Student: The target is a DUF952 domain-containing protein from Chitinophagaceae: MDSQVIYHLTTVEEWEDAQDKGSYEPPSFQREGFVHCCTQEQLESVQERHFKGQENLVKLVIDPSLLNQKLQYDRDEQLQQEFPHVYGPLNLSAVIEIVFLAPITSDKENIDNRRVD

The starting antibody Fv, with heavy (HC) and light (LC) chains each numbered sequentially, is: VH: EVQLVQSGAEVKKPGSSVKVSCKASGYTFTNYYISWVRQAPGQGLEWMGEINIGNGKTYYAQKFQGRVTITADESTSTAYMELSSLRSEDTAVYYCARRDPHSLSYLDYWGQGTLVTVSS VL: NFMLTQPHSVSESPGKTVTISCTRSSGKIARFSVQWYQQRPGSAPTTVIYRKNRRPSGVPDRFSGSIDSSSNSASLTISGLKTEDEADYYCQSIDYSIRAWVFGGGTKLTVL

This is the structural model for those sequences.
């Protein structure tokens, strides 16, 4: 019945700026018109592909039932996967938890990034 | 009005444990984190850990991993911090403080502090 | 993890301006949130600056925060000093990779 949570990865600076603005728009939002999100199963791949080595990274835990914009799963043709996209600025009230992430290094023993505060 | 009211001062022997309570009022308890910070006499502030009340997840500073346990009771709006295997250097004032889950960075309301004295 | 280094004490006369530094030992301080707390004797800390340069409601605008990337430091500046500003001041930042909230050692401000 209820949607599973979805995630968005961003920097501490981008999230703090959103609190001043009252909503969150990542840098890519101006070009694309949506906020890229991912499922639990897609998280590690997204972090590896887009945020490798990033020290100031946070995971936004988003409750889809609290979104005030349209949620749509769009296909990424290169990855052959559907990703959740929020078509509009992300309302802060939909973010129910923020998890600090350790940087992904080349070392395999860093895979428990979820546990870093 | 947001308030965090802590339990009273305690005197403990080395090797024992202490459990400090922090009763919250004036806000929705499950929407916030509770952090614990201690301050030894004449010393600075030291973060010990925190709990996300809404989901029960805990996070501990590496120094205290294995000795500290942070819990909460939603029905009484009370958080607890238990520190085991006490030593004289654990003598400190222990504070609870609230963190908004949207705030990555600061503790907006603090309890009054609980002095724990560890002596033989 | 890293350290935040503050001077042990500073002093200044009423009406003057004081600046308290907070130097981060590793990692760029500008990339991370920085808070400042005031602690009067016998009291719990209260926040005077968050997110580098923001003031909570009720904190006078004579309190300001800044970052100096070249020295990898944050500063708390208090202008128009009042005797009620006499307190210990702590900077704080977080190391997201190791679950550590790091406080500086504290600075005792004396208003003479």
């Amino acid at each position: 019945m209820d949607s599973q949570v979805i995630y968005h990865l961003t920097t501490v600076e981008e999230w703090e700026d959103a609190q001043d603005k009252g909503s969150y728009e990542p840098p890519s939002f101006q070009r694309e018109g949506f906020v890229h999100c991912c499922t639990q199963e897609q998280l590690e791949s997204v972090q590896e592909r887009h945020f490798k080595g990033q020290e100031n990274l946070v995971k936004l835990v988003i409750d889809p039932s609290l979104l005030n914009q349209k949620l749509q799963y769009d296909r990424d043709e290169q990855l052959q996967q559907e990703f959740p996209h929020v078509y509009g600025p992300l309302n802060l009230s939909a973010v129910i938890e923020i998890v600090f992430l350790a940087p992904i290094t080349s070392d395999k023993e860093n895979i428990d990034n979820r546990r870093v505060d | 009005e947001v308030q965090l009211v802590q339990s009273g001062a305690e005197v403990k022997k080395p090797g024992s444990s202490v459990k400090v309570s922090c009763k919250a009022s004036g806000y929705t308890f499950t929407n916030y984190y509770i952090s614990w910070v201690r301050q030894a006499p004449g010393q600075g502030l030291e973060w010990m850990g925190e709990i996300n009340i809404g989901n029960g997840k805990t996070y501990y500073a590496q120094k205290f991993q294995g000795r500290v346990t942070i819990t909460a009771d939603e029905s009484t709006s009370t958080a607890y911090m238990e520190l085991s295997s006490l030593r004289s250097e654990d003598t400190a004032v222990y504070y609870c403080a609230r963190r908004d889950p949207h705030s990555l960075s600061y503790l907006d309301y603090w309890g009054q502090g609980t002095l724990v004295t560890v002596s033989s | 993890n890293f350290m935040l280094t503050q001077p042990h004490s500073v002093s200044e006369s009423p009406g003057k301006t004081v600046t308290i530094s907070c130097t981060r030992s590793s990692g760029k301080i500008a990339r991370f949130s920085v808070q400042w707390y005031q602690q009067r004797p016998g009291s719990a800390p209260t926040t005077v600056i968050y997110r580098k340069n923001r003031r909570p409601s009720g904190v006078p605008d004579r309190f300001s925060g800044s970052i100096d990337s070249s020295s990898n430091s944050a500063s708390l500046t208090i202008s128009g000093l009042k005797t009620e500003d006499e307190a210990d001041y702590y900077c704080q930042s977080i190391d997201y990779s190791i679950r550590a909230w790091v406080f500086g050692g504290g600075t005792k401000l004396t208003v003479l």

All structures and effects of sequence changes are inferred from computed predictions, not measured.

Does HC Y33→F + LC I94→A undermine what the starting sequence already does well?

Tutor: No, it is predicted to keep pace. HC 33 loses a faint contact with target E97, and LC 94 stops packing against target F100. The pose shifts, bringing LC W101 against F100 and LC R31 against target N56, which may compensate. The start remains the parent sequence.

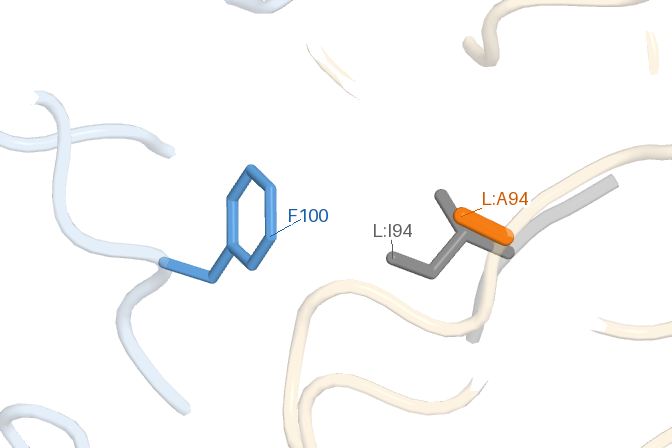
LC I94→A beside target F100, with the old side chain gray, the new one orange and target residues blue. Throughout, dashed lines are the polar contacts of just the one model drawn; the description keeps to bonds found in a majority of the models.

Student: Is HC S103→T + HC S105→I predicted to strengthen or weaken binding?

Tutor: To weaken it. The larger side chains add only glancing contacts with target I98 and E16, while HC L104, between them, stops packing against target W15. Branched neighbors may disturb how that leucine sits.

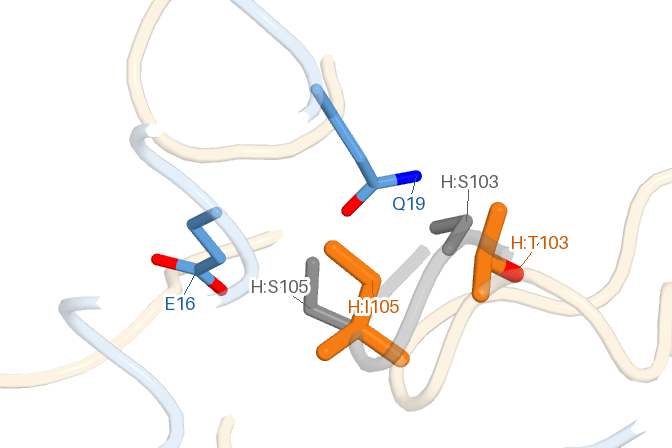
HC S103→T + HC S105→I near target E16 and Q19.

Student: Would HC N52→Y + LC R54→K bind better or worse than the parent sequence?

Tutor: Neither; predicted binding is about the same. HC Y52 adds a hydrogen bond to the backbone of target I96, and LC K54 keeps the salt bridge to target D20, though HC Y59 leaves target D117. Neither swap is kept.

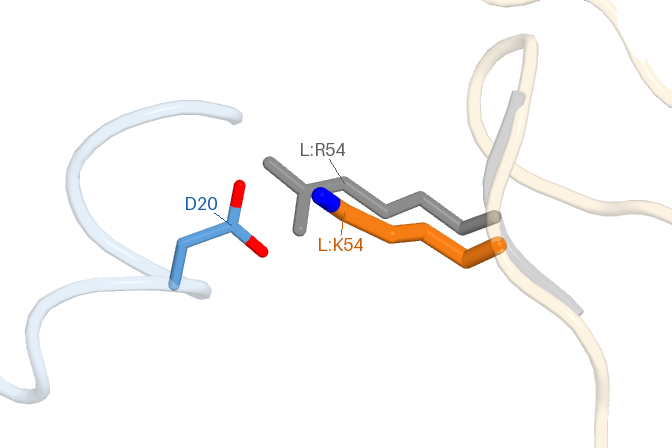
LC R54→K beside target D20.

Student: Does HC K57→Q + HC Y59→N + LC S33→H give better affinity?

Tutor: No, far poorer predicted affinity, and the mutant cannot be placed reliably. Previously, HC Y59 hydrogen-bonded to target E97, with HC K57 nearby, and LC S33 bonded to target E16. Disturbing partners of both acids may be costly, but no swap is isolated.

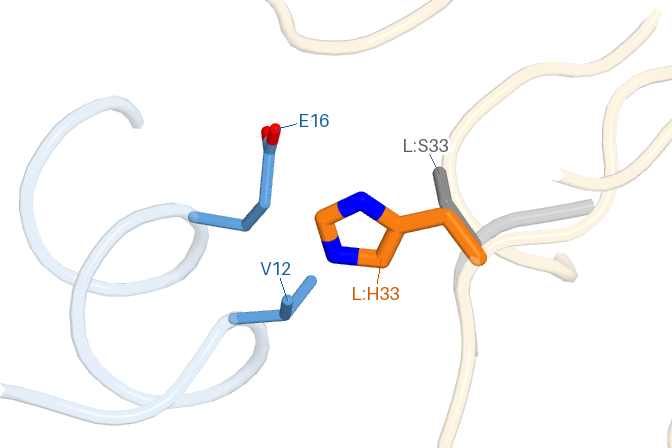
LC S33→H near target V12 and E16.

Student: Does HC P101→D + LC R31→L + LC S33→E undermine the parent sequence?

Tutor: Yes, severely in the prediction, which yields no trustworthy pose. LC E33 puts an acid where serine hydrogen-bonded to target E16, and HC D101 puts another where proline grazed target I98. Repulsion from this acidic surface is plausible.

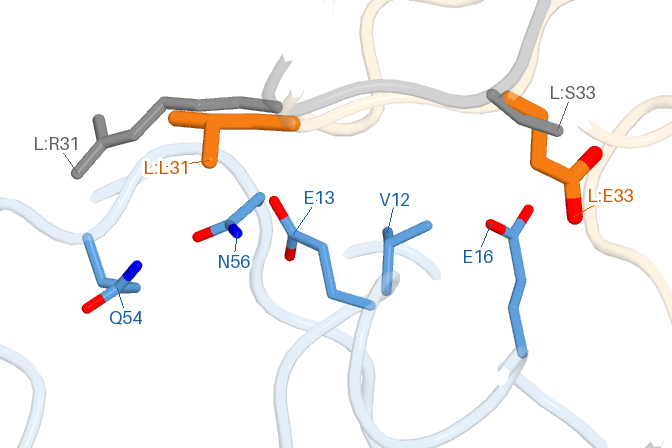
LC R31→L + LC S33→E laid onto the earlier pose, near target V12, E13, E16, Q54 and N56.

Student: Should HC Y33→F + HC P101→R strengthen or weaken binding?

Tutor: It is predicted to strengthen it, and becomes the parent sequence. HC F33 gives up a marginal contact with target E97, while HC R101 in CDR-H3 brushes target S93 as well as I98. HC L104 gains packing against target E16. Added positive charge may suit the surface, but these contacts explain little.

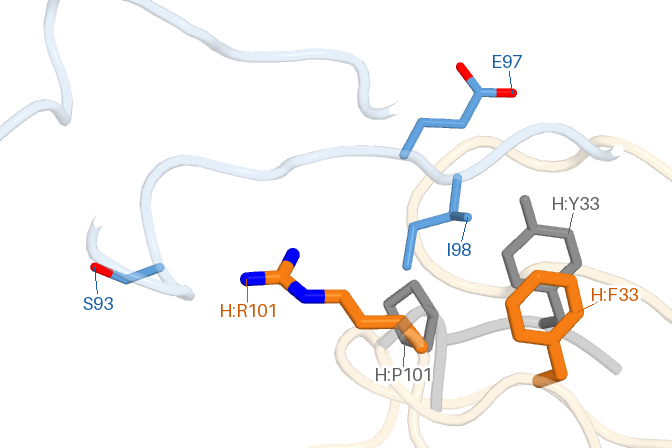
HC P101→R + HC Y33→F near target S93, E97 and I98.

Student: Would LC R51→Y + LC I94→W + LC Y96→M bind better or worse?

Tutor: Far worse, by prediction, with no dependable pose. The swaps remove LC R51's salt bridge to target D20 and the LC Y96 ring that lay against target V12 and F100. Either loss could matter, as could crowding from tryptophan near F100.

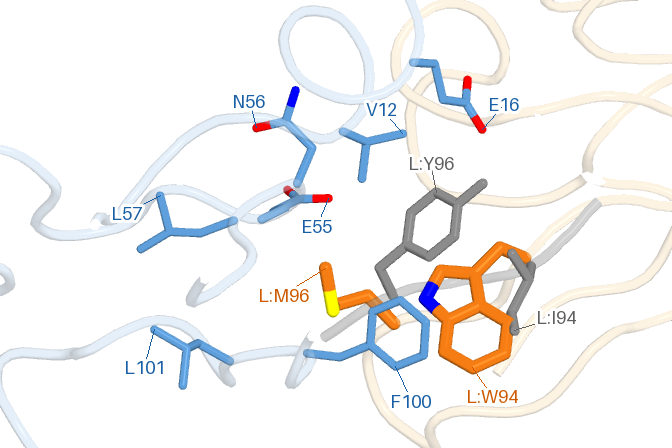
LC Y96→M + LC I94→W laid onto the earlier pose, with target residues including V12, E55 and F100.

Student: Does HC N55→Q + HC S105→T + LC R99→K improve affinity?

Tutor: No, predicted affinity is poorer. LC R99 rested against target F100, whereas lysine only skims it and target V99 and N113. The HC swaps alter only faint contacts, so looser packing on F100 is a reasonable suspect.

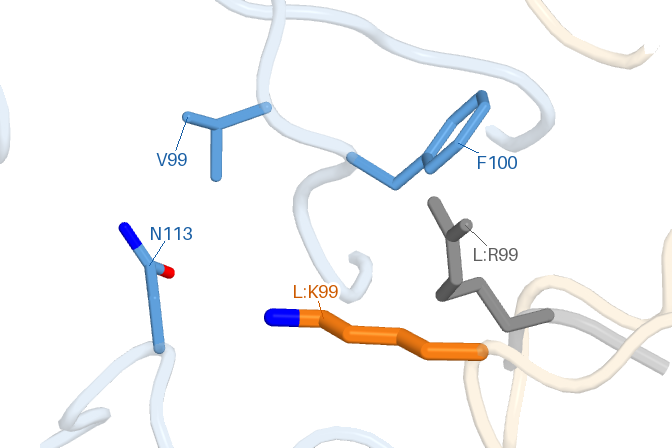
LC R99→K near target V99, F100 and N113.

Student: Does HC H102→F + LC S97→F undermine what already works?

Tutor: Yes, predicted binding falls steeply. HC H102 packed against target W15 and L92 and hydrogen-bonded to the backbone of L92 and V95. Phenylalanine contacts W15 and V95 but loses those bonds and the L92 packing, perhaps because its larger ring fits poorly. LC F97 loses a light touch on target A102 and may share the blame.

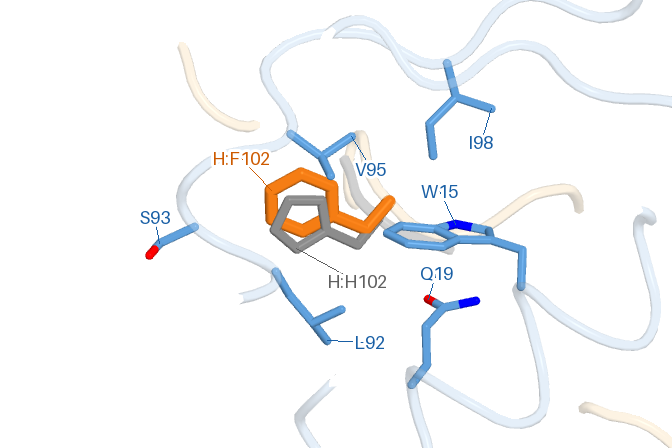
HC H102→F among target W15, Q19, L92, S93, V95 and I98.

Student: Is HC N55→D + LC R51→G expected to strengthen or weaken binding?

Tutor: It is expected to weaken it greatly. Glycine in CDR-L2 gives up arginine's salt bridge to target D20 and its packing on target E16. HC D55 loses a slight contact with target E97. Both swaps make the binder more negative near target acids, which probably hurts.

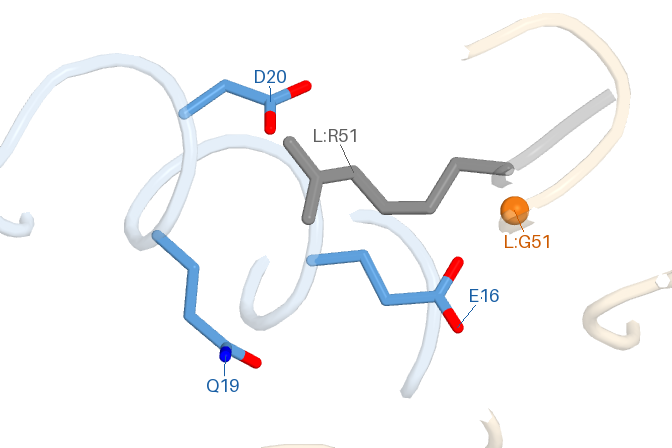
LC R51→G near target E16, Q19 and D20.

Student: Would HC L104→F + LC R51→K bind better or worse?

Tutor: Worse, as modelled. LC K51 preserves the bridge to target D20. HC F104 reaches target V58 but loses leucine's packing on target E16 and F100. The ring may fit this hydrophobic patch less well, although the swaps are not separated.

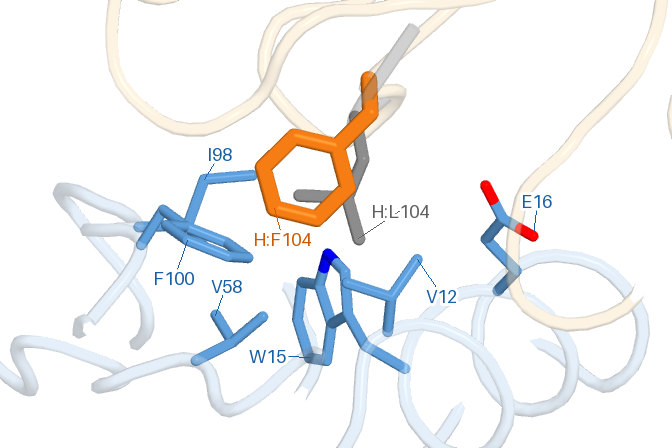
HC L104→F among target V12, W15, E16, V58, I98 and F100.

Student: Does HC H102→L + LC R31→M give better affinity?

Tutor: No, about equal predicted affinity, so the parent sequence stays. HC L102 loses histidine's bonds to the backbone of target L92 and V95, yet packs against both and W15. LC M31 settles against target N56, and HC R101 bonds to the V95 backbone. Histidine's bonds therefore seem replaceable when other contacts compensate.

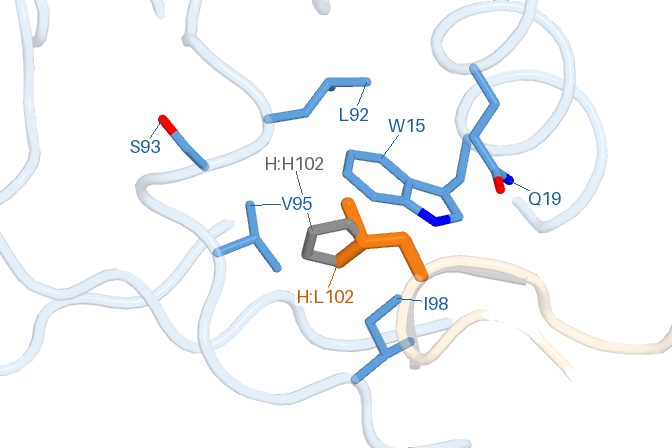
HC H102→L among target W15, Q19, L92, S93, V95 and I98.

Student: Does LC R31→D + LC W101→L undermine the parent sequence?

Tutor: No, it is predicted to build on it, and both swaps carry forward. In CDR-L1, LC D31 packs against target N56, which arginine only grazed, and LC F32 gains packing on target V12. LC 101 has no stable target contact before or after, so any contribution is probably indirect.

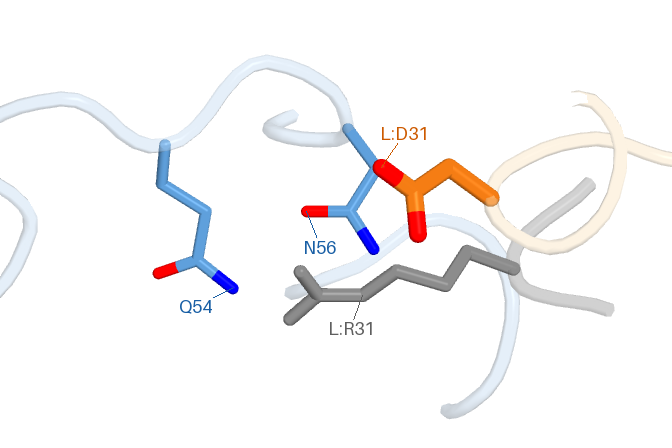
LC R31→D near target Q54 and N56.

Student: Is reverting with HC R101→P + LC L101→W predicted to strengthen or weaken binding?

Tutor: To weaken it. Neither position touches the target much, but salt bridges disappear between HC K57 and target E97 and between LC R54 and target D17. LC F32 also leaves target V12. One or both of the replaced residues may help position their neighbors.

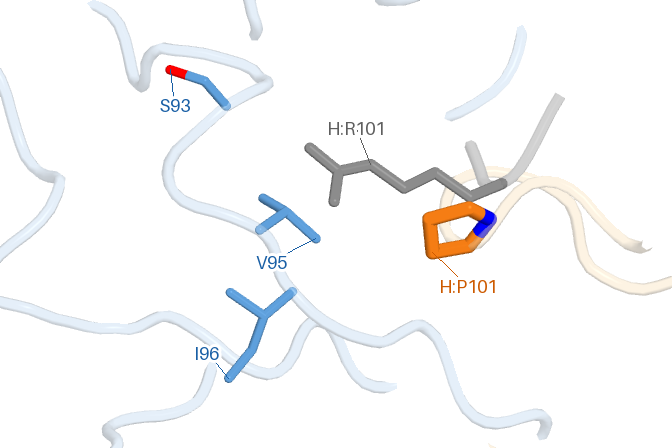
HC R101→P near target S93, V95 and I96.

Student: Would HC H102→L + HC S103→T + LC Y96→K bind better or worse?

Tutor: Far worse, according to the prediction. LC K96 gains a salt bridge to target E55 and still meets F100, but loses tyrosine's packing on target P103. HC L102 again forfeits two hydrogen bonds, and HC T103 merely brushes target Q19. Since that leucine was tolerated earlier, suspicion leans toward the other swaps.

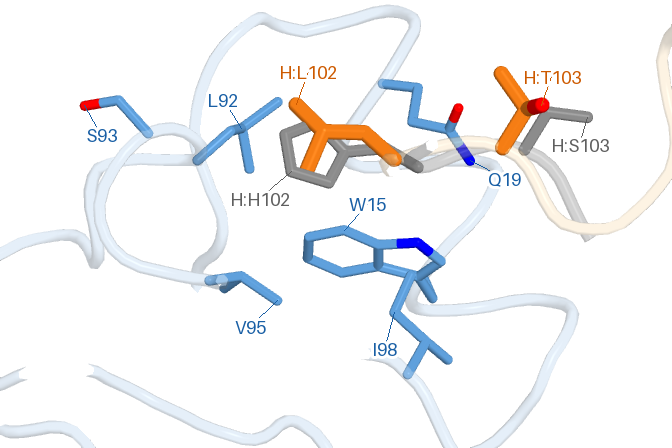
HC H102→L + HC S103→T, with target residues including W15, Q19, L92 and V95.

Student: Does HC K57→D + HC R101→F improve affinity?

Tutor: No, computed affinity is far poorer. HC 57 trades its salt bridge to target E97 for a like charge near target D117. HC F101 packs against target I96, E97 and D117, more contact than arginine made, but apparently too little to offset the charge reversal.

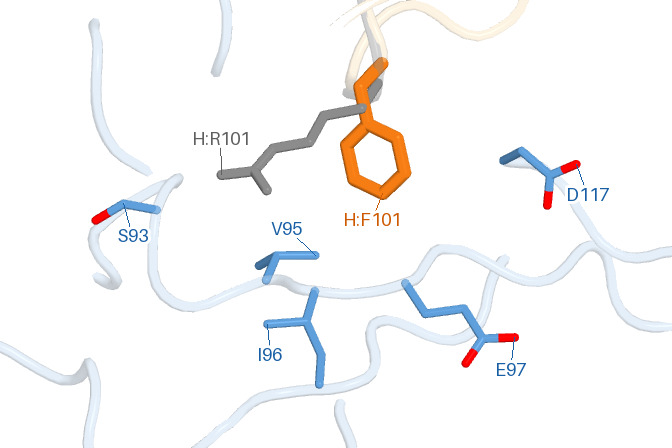
HC R101→F near target S93, V95, I96, E97 and D117.

Student: Does HC F33→Y + LC I94→A + LC A100→P undermine the parent sequence?

Tutor: No, predicted binding improves, and all three are kept. HC Y33 lightly touches target E97 and I98, and LC A94 still packs against target F100. LC F32 gains target E55, and LC Y96 gains target A102. LC P100 makes no lasting contact but may stiffen CDR-L3. An earlier mutant containing LC I94→A only kept pace, so the combination may matter.

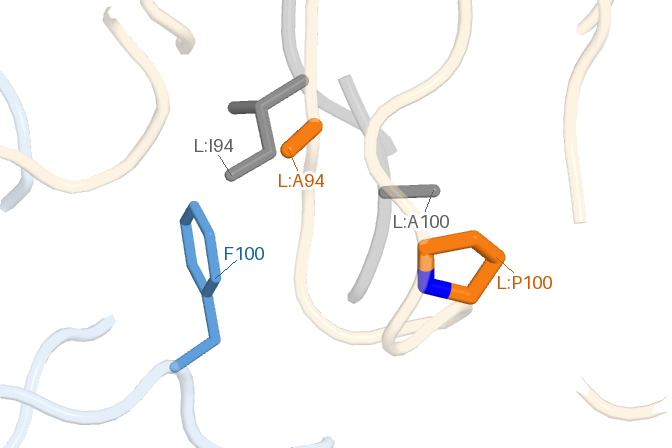
LC I94→A + LC A100→P beside target F100.

Student: Which design is best overall?

Tutor: That last mutant, which is predicted to bind far better than the start and has a confidently modelled interface. It carries HC P101→R + LC R31→D + LC I94→A + LC A100→P + LC W101→L: VH: EVQLVQSGAEVKKPGSSVKVSCKASGYTFTNYYISWVRQAPGQGLEWMGEINIGNGKTYYAQKFQGRVTITADESTSTAYMELSSLRSEDTAVYYCARRDRHSLSYLDYWGQGTLVTVSS VL: NFMLTQPHSVSESPGKTVTISCTRSSGKIADFSVQWYQQRPGSAPTTVIYRKNRRPSGVPDRFSGSIDSSSNSASLTISGLKTEDEADYYCQSADYSIRPLVFGGGTKLTVL

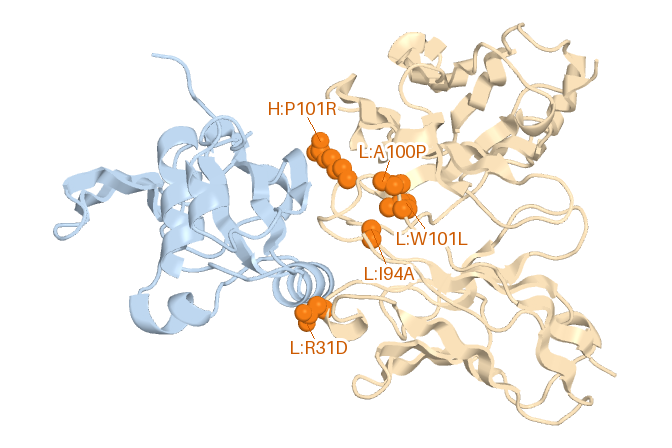
The final complex, target pale blue and binder pale orange, with side chains that differ from the start as orange spheres.

Student: What does this target want from a binder?

Tutor: The predictions favor a hydrophobic center flanked by partners for the target's acids. In the center, they favor leucine at HC 104 against target V12, V58, I98 and F100, and histidine, or possibly leucine, at HC 102 against target W15, L92 and V95. Aromatic LC F32 and LC Y96 extend the packing around target E55, N56 and F100 to P103.

At the edges, they favor positive side chains at HC 57 for target E97 and at LC 51 and LC 54 for target D20, with hydroxyls at HC 59 and LC 33 bonding to target E97 and E16, respectively. The retained swaps are supported only in combinations.

Though also tested only in groups, the changes to avoid are phenylalanine at HC 102 or HC 104, branched residues flanking HC L104, losing the ring at LC 96 or the charge at LC 51, and acids facing target E16 or E97.